# Substitutions in a minibinder against alpha-amylase

The target was a bilaterian alpha-amylase, a starch-digesting enzyme; the sequence used may represent just one domain. The site was a set of beta strands and their surrounding loops, faced by two helices and a connecting loop of an 85-residue minibinder.

Target: MVESLSSPSVRNGTDMNDWWDNGNNQIAFCRGDRGFITINNDGYDLKETLQTCLSAGTYCDVISGSKEGGSCTGKTVTVNGDGTAYIEITTMEEDGVLAIHAKVRIMA

Starting binder: DDDDEDEIEAIIFLLIMFIQFFENGQFQLLPPQQRSKFLKVLEKLVGMMEDYLDTDDVDDETRERITTMLKIAKYFIKQIKELLQ

Predicted complex (target, then binder):
Amino acid sequence: MVESLSSPSVRNGTDMNDWWDNGNNQIAFCRGDRGFITINNDGYDLKETLQTCLSAGTYCDVISGSKEGGSCTGKTVTVNGDGTAYIEITTMEEDGVLAIHAKVRIMA
Amino acid sequence: DDDDEDEIEAIIFLLIMFIQFFENGQFQLLPPQQRSKFLKVLEKLVGMMEDYLDTDDVDDETRERITTMLKIAKYFIKQIKELLQ
């Protein structure tokens, strides 16, 4: 039995256990309930609903911008009650990485 | 201010996640192009920490933590650059 068949993106993680990939060069993982990273290095957009392991809320991507006064200067990520969020990283983006953390959650 | 402190804590945690990814052997499984992006993101996080240290608002405990993380991060950046050559 190959563990890659049970995609980590649909399970709550503990450390780096919520691994997800598309079988190519798009990956995501979280650590505990505090940090989530997604990387797109394919020649097509990443558009996925992924398990972030974070509490529900809106988070600022620290790669594309910062958190300022209750808003984000870059991309935002809205995490649902089950910890999942729609993640989009297009091929037009320079960095190809999105990263969020519990501390960059904005106030509703 | 509080937003800056929250952001620096997030950056430090994310840097640790990248370092753990490298230490777990997962970096060597990445395609070459993704390895280069990994390095660029690490360098971006280091730059954000250095910018934060240039402010006058950093208490001694936080300055020590960031300085320690910078030393560790720069060590891993050097190792990664050598692998990419």
């Amino acid at each position: 039995m190959v563990e890659s068949l049970s995609s980590p993106s649909v399970r709550n993680g503990t450390d780096m256990n919520d691994w997800w990939d598309n079988g190519n060069n798009q990956i995501a993982f979280c650590r505990g309930d505090r940090g989530f990273i997604t990387i797109n290095n394919d020649g097509y957009d990443l558009k996925e609903t992924l398990q972030t392991c974070l509490s529900a809320g809106t988070y600022c991507d620290v790669i594309s911008g910062s958190k300022e006064g209750g808003s984000c200067t870059g991309k935002t990520v809205t995490v649902n009650g089950d910890g999942t969020a729609y993640i989009e990283i297009t091929t037009m983006e320079e960095d190809g990485v999105l990263a969020i953390h519990a501390k960059v959650r904005i106030m509703a | 201010d509080d937003d800056d402190e929250d952001e620096i804590e997030a950056i430090i945690f994310l840097l640790i996640m990248f370092i753990q990814f490298f230490e777990n052997g997962q970096f060597q499984l990445l395609p070459p192009q993704q390895r280069s992006k990994f390095l660029k993101v690490l360098e971006k996080l280091v730059g954000m920490m250095e910018d934060y240290l240039d402010t006058d608002d950093v208490d001694d405990e936080t300055r020590e933590r960031i300085t320690t993380m910078l030393k560790i991060a720069k060590y891993f950046i050097k190792q990664i650059k050598e692998l990419l050559q």

All structures and binding effects here are a prediction model's presumably reasonable guesses, not measurements. Each mutant was made from and compared with the template, the best design so far.

## 1. Asp3Trp, Phe13Lys and Gln33Lys

Binder Asp3 touched target Lys67 and Gly69, Phe13 lay against target Arg31, Arg34, Gly35 and His101, and Gln33 grazed target Asn41. The mutant underperformed badly in silico and could not be placed reliably. Lysine beside the target's arginines may have been repelled, though no substitution was isolated.

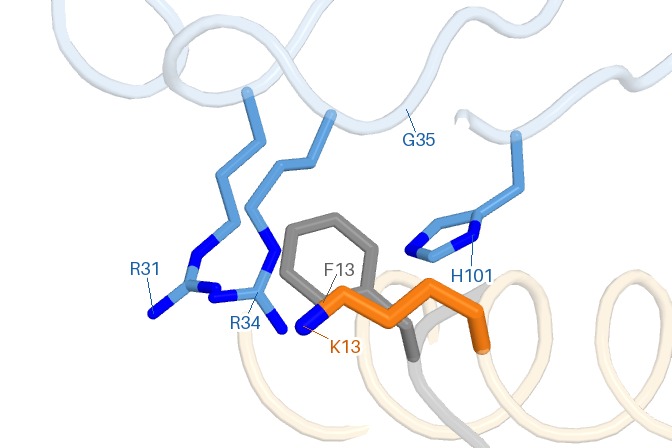
Phe13Lys laid onto the template's pose by target Arg31, Arg34 and His101, with the old side chain gray, the new orange and target residues blue. Here and below, any dashes link polar atoms that lie close in one sampled model; the description keeps to bonds found in a majority of the models.

## 2. Leu30Ala, Gln33Asn and Val41Pro

Binder Leu30 and Gln33 brushed target Ile27 and Asn41, respectively, while Val41 rested on target Val97. This combination underperformed severely in silico, with no dependable pose. Proline lacks a backbone amide hydrogen and plausibly disrupted the second helix.

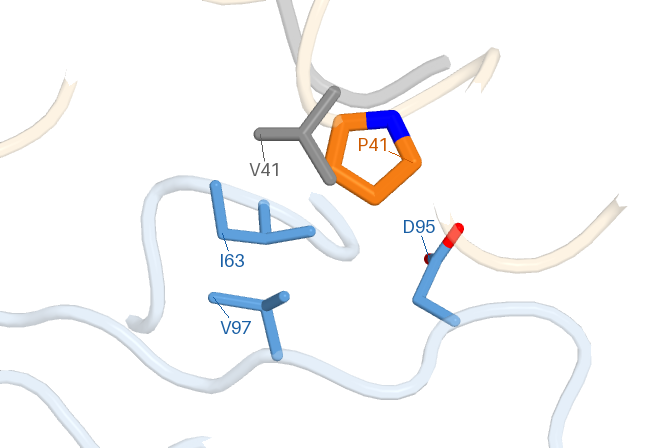
Val41Pro with target Ile63, Asp95 and Val97.

## 3. Phe18Tyr and Lys37Ile

Binder Phe18 met target Ile37; Lys37 touched target Asn41 and hydrogen-bonded to the backbone of Asn40. The pair underperformed in silico, and its placement was uncertain. Isoleucine could not make that bond, and tyrosine may have brought a hydroxyl into nonpolar surroundings.

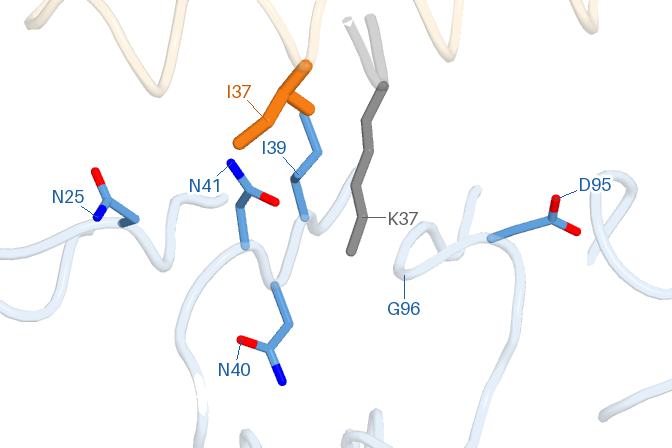
Lys37Ile with target Ile39, Asn40, Asn41 and Asp95.

## 4. Ala10Tyr, Phe13Tyr and Gln20Glu

Binder Ala10 and Phe13 flanked target His101, and Gln20 hydrogen-bonded to target Arg31. In silico, the mutant underperformed by a wide margin. No trustworthy pose emerged; perhaps the tyrosines, a helical turn apart, crowded the histidine.

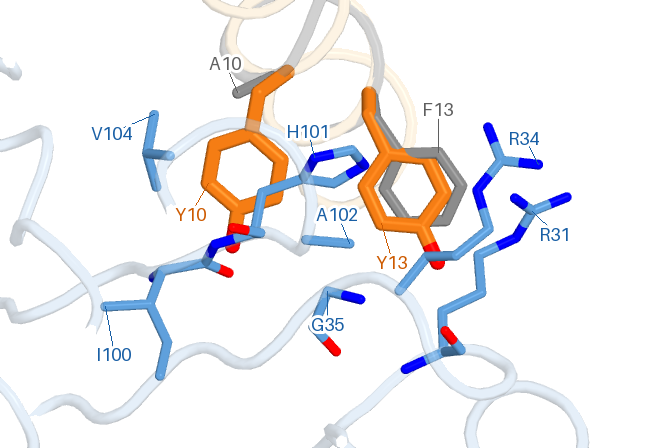
Ala10Tyr and Phe13Tyr laid onto the template's pose by target Arg31, Arg34 and His101.

## 5. Asp6Leu, Phe21Tyr and Pro31Asp

Binder Asp6 formed a salt bridge with target Lys67, Phe21 covered target Met16, Trp19, Ile27 and Phe29, and Pro31 touched target Asn25. The result underperformed in silico. Tyr21 kept those partners except Met16, but Leu6 and Asp31 made no lasting contact. The binder shifted and its second helix lost hydrogen bonds to the target backbone, which may explain the decline.

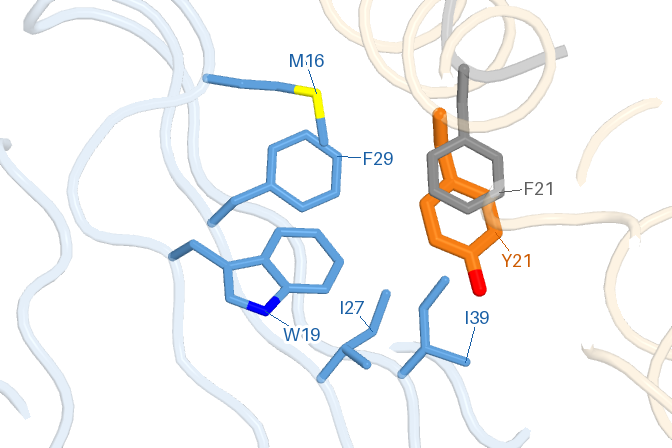
Phe21Tyr with target Met16, Trp19, Ile27 and Phe29.

## 6. Gln20Asn and Leu45Ala

Binder Gln20 hydrogen-bonded to target Arg31, whereas Leu45 only skimmed target Ile63. This mutant underperformed heavily in silico and had no reliable pose. Those modest contacts do not explain so large a loss; trimming the leucine might have loosened the binder's own core.

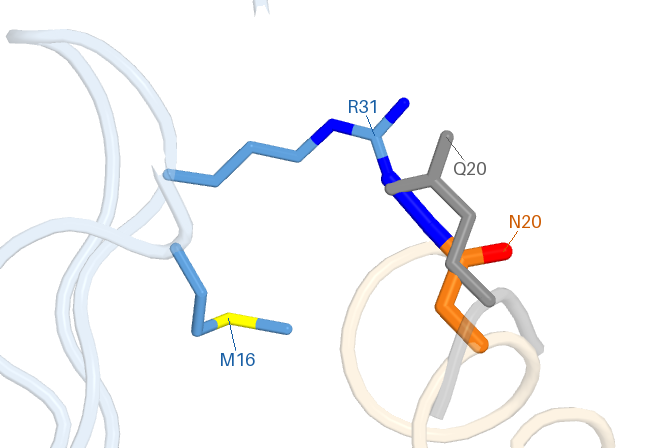
Gln20Asn with target Met16 and Arg31.

## 7. Phe13Glu and Gln26Pro

Binder Phe13 sat among target Arg31, Arg34, Gly35 and His101, and Gln26, in the binder's loop, touched target Met16. The mutant outperformed the template in silico and replaced it. Glu13 made a salt bridge with target Arg34 and a hydrogen bond to His101, while Pro26 had no persistent partner. Binder Glu7 gained a hydrogen bond to target Ser66, although Lys37 and Lys44 lost theirs to the target backbone. A carboxylate probably suited this basic patch, but proline may also have helped by stiffening the loop.

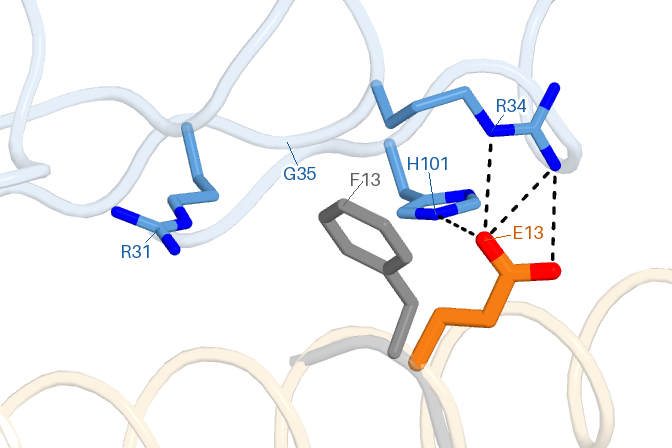
Phe13Glu with target Arg31, Arg34, Gly35 and His101.

## 8. Glu13Asp and Gln34Asn

Binder Glu13 engaged target Arg34 and His101, and Gln34 hydrogen-bonded to the backbone of target Asn25. With both shortened, the design underperformed in silico. Asp13 retained its partners and Asn34 bonded to target Asn41 instead, but binder Glu7 and Glu9 lost interactions with target Ser66 and Lys103. The shorter reach may have reseated the helices slightly.

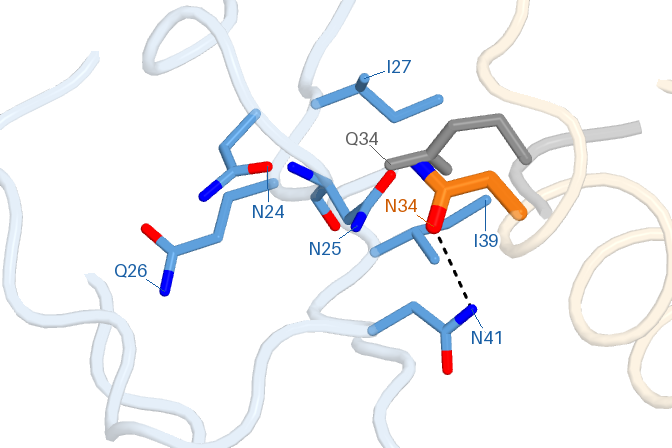
Gln34Asn with target Asn25, Ile27, Ile39 and Asn41.

## 9. Glu9Ile, Leu14Glu and Met17Asn

Binder Glu9 touched target Lys103. Leu14 lay on target Ile37, Ala99 and His101, and Met17 stretched across target Phe29, Cys30, Arg31, Gly35 and Ile37. The mutant underperformed drastically in silico, leaving no credible pose. Burying polar groups against this largely nonpolar strand surface was probably costly.

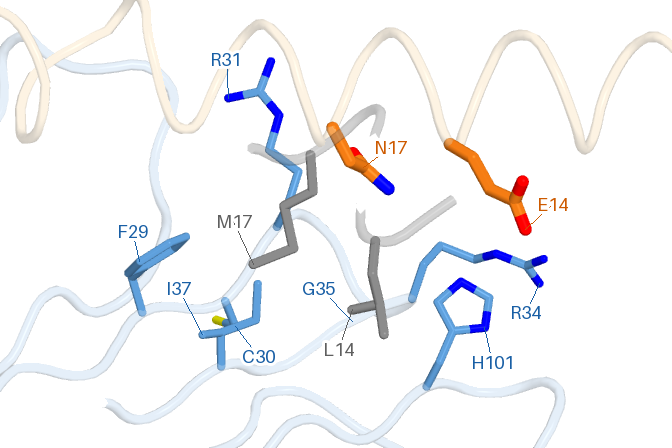
Leu14Glu and Met17Asn laid onto the template's pose by target Phe29, Ile37 and His101.

## 10. Gln34Met

Binder Gln34, in the second helix, leaned on target Asn25 and hydrogen-bonded to its backbone. This single substitution greatly outperformed the template in silico and was carried forward. Met34 contacted target Asn25, Ile27, Ile39 and Asn41, while binder Pro26 and Leu30 settled onto target Trp19 and Ile27, respectively. Covering the isoleucines with a flexible, nonpolar side chain was apparently worth more than the lost hydrogen bond.

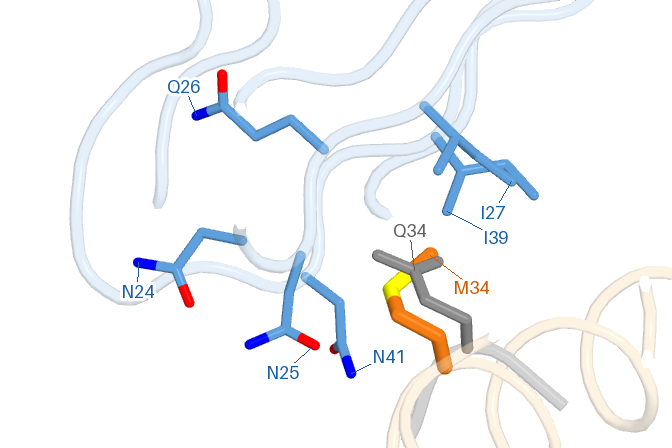
Gln34Met with target Asn25, Ile27, Ile39 and Asn41.

## 11. Asp6Glu, Met17Tyr and Gly25Ser

Binder Asp6 paired with target Lys67, Met17 spanned the strands between target Phe29 and Ile37, and Gly25 grazed target Thr14. Together the substitutions underperformed sharply in silico. Glu6 preserved the salt bridge, but Tyr17 touched only target Arg31, and Ser25 had no regular partner. Binder Phe21, Pro26 and Leu30 also lost hydrophobic contacts. The rigid ring may not have fitted methionine's space, though serine could have strained the loop.

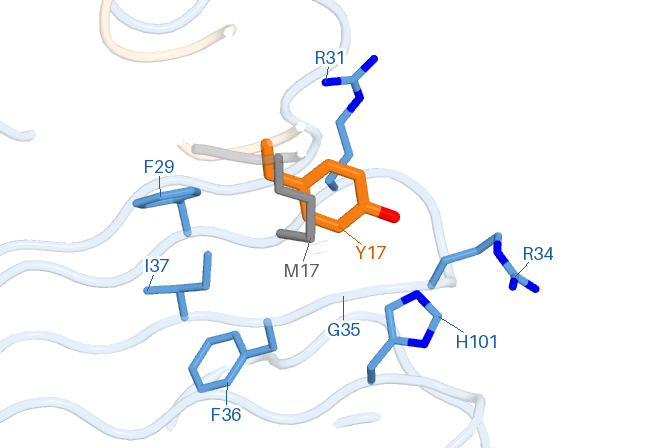
Met17Tyr with target Phe29, Arg31, Gly35 and Ile37.

## 12. Ala10Tyr and Gln20Glu

Binder Ala10 faced target His101, and Gln20 hydrogen-bonded to target Arg31. On this template, now carrying Glu13, the pair underperformed in silico. Glu20 gained a salt bridge with target Arg31, and Tyr10 reached target Val62, His101, Lys103 and Val104. However, binder Asp3, Asp6 and Glu7 lost polar bonds to the target's Ser66–Gly69 loop, suggesting that the ring wedged that end of the helix away.

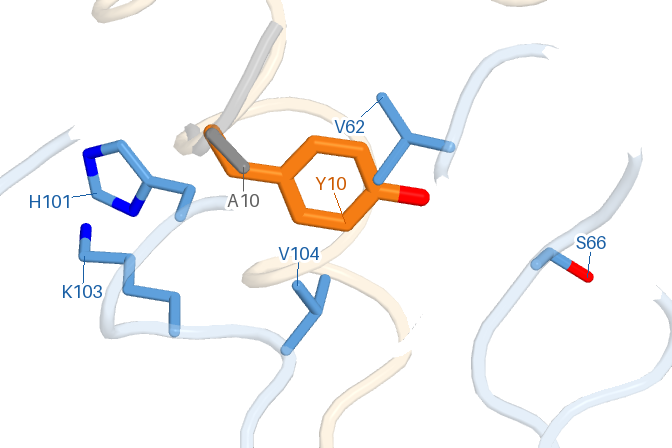
Ala10Tyr with target Val62, His101, Lys103 and Val104.

## 13. Asp6Asn and Gln20Asp

Binder Asp6 bridged to target Lys67 and touched Lys103; Gln20 hydrogen-bonded to target Arg31. The mutant roughly matched the template in silico and was not kept. Asn6 retained only target Lys103, and Asp20 hardly reached Arg31. Binder Asp3 took over the Lys67 salt bridge, probably compensating.

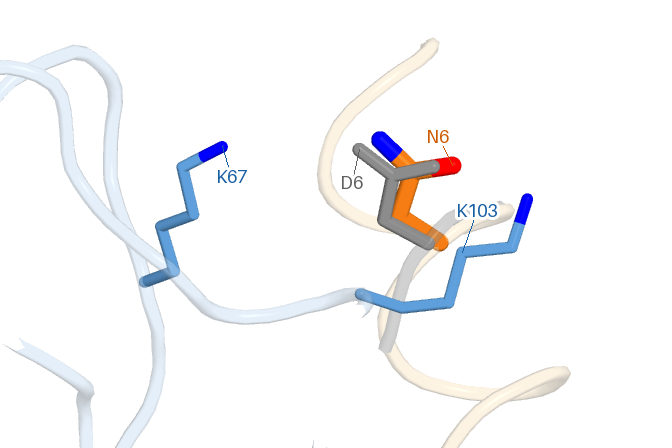
Asp6Asn with target Lys67 and Lys103.

## 14. Asp6Asn

Here binder Asp6, the salt-bridge partner of target Lys67, was changed alone. Performance in silico was essentially unchanged, and the template stayed. Asn6 touched target Lys103, and binder Asp3 again paired with Lys67. Taken with the previous mutant, this implied that Gln20's hydrogen bond was also dispensable.

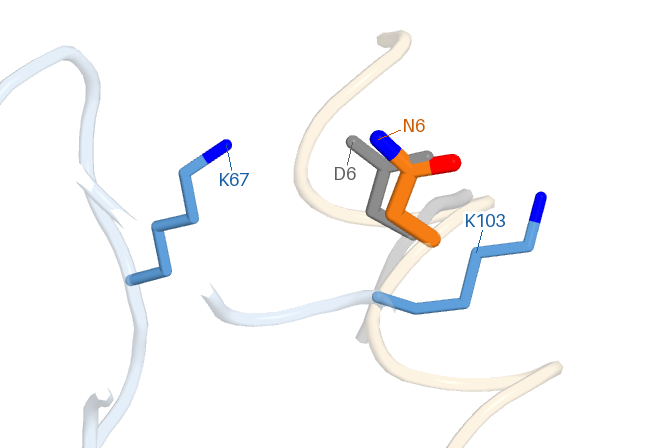
Asp6Asn with target Lys67 and Lys103.

## 15. Phe21Val

Binder Phe21, late in the first helix, rested against target Trp19 and Phe29. The valine mutant about equalled the template in silico, without displacing it. Val21 held only target Phe29, and binder Leu30 left target Ile27, while Lys37 gained target Gly96. A smaller nonpolar group seemed sufficient here.

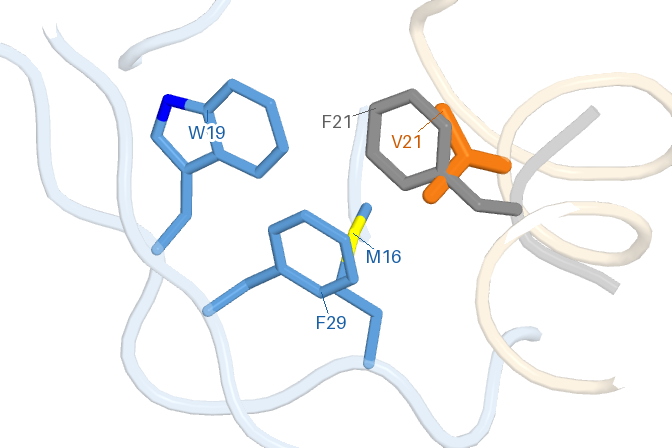
Phe21Val with target Met16, Trp19 and Phe29.

## 16. Glu7Lys, Phe18Ala and Gln33Asp

Binder Glu7 hydrogen-bonded to target Ser66, Phe18 lay on target Ile37 and Ile39, and Gln33 hydrogen-bonded to target Asn25 and, through its backbone, Asn41. The mutant outperformed the template in silico and was adopted. Lys7 kept the Ser66 bond and added others to the backbone of target Val62 and Gly65. Ala18 only brushed the strands, and Asp33 retained just the Asn41 bond. Lysine's ammonium group plausibly suited the loop's carbonyls, and losing the ring may have eased crowding, but the contributions could not be separated.

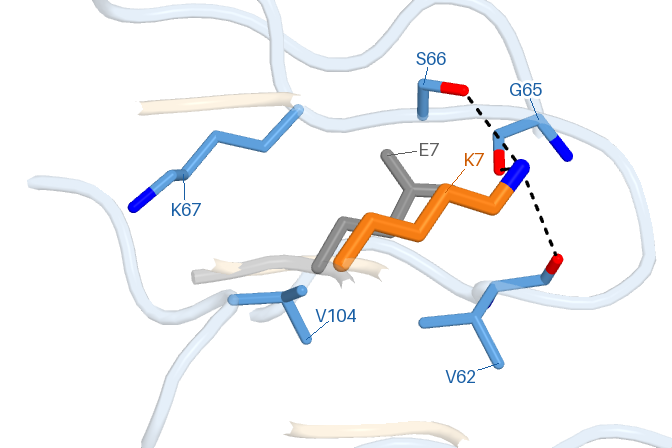
Glu7Lys with target Val62, Gly65 and Ser66.

## What this target wants from a binder

That last mutant was the best overall, carrying Glu7Lys, Phe13Glu, Phe18Ala, Gln26Pro, Gln33Asp and Gln34Met. It far outperformed the starting design in silico, with a confidently predicted interface.

Final binder: DDDDEDKIEAIIELLIMAIQFFENGPFQLLPPDMRSKFLKVLEKLVGMMEDYLDTDDVDDETRERITTMLKIAKYFIKQIKELLQ

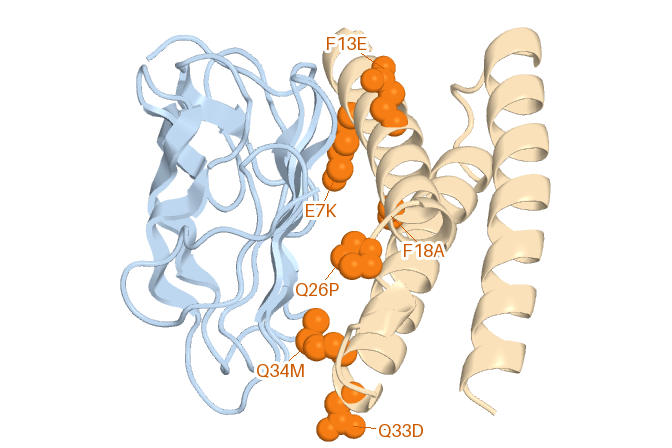
The final complex, with the target pale blue, the binder pale orange and side chains differing from the start as orange spheres.

The predictions favored a nonpolar center, with binder Leu14, Met17, Met34 and Val41 covering the target's strands. Methionine at binder position 34, over target Ile27 and Ile39, was the only gain traced to a single substitution. Ring size seemed less important, since position 21 tolerated valine and the best design had alanine at 18.

At the rim, the predictions favored complementary polar groups: glutamate at binder position 13 for target Arg34 and His101, lysine at 7 for the backbone of target Val62 and Gly65, and an acid at 3 or 6 for target Lys67. Binder Lys37 and Lys44 finished by engaging target Asp95.

The modelled losses, all from combined substitutions, argued against bulk at binder position 10, lysine at 13, polar residues at 14 or 17, tyrosine at 17, and proline within the second helix. New contacts did not reliably improve predicted binding when others were lost in exchange.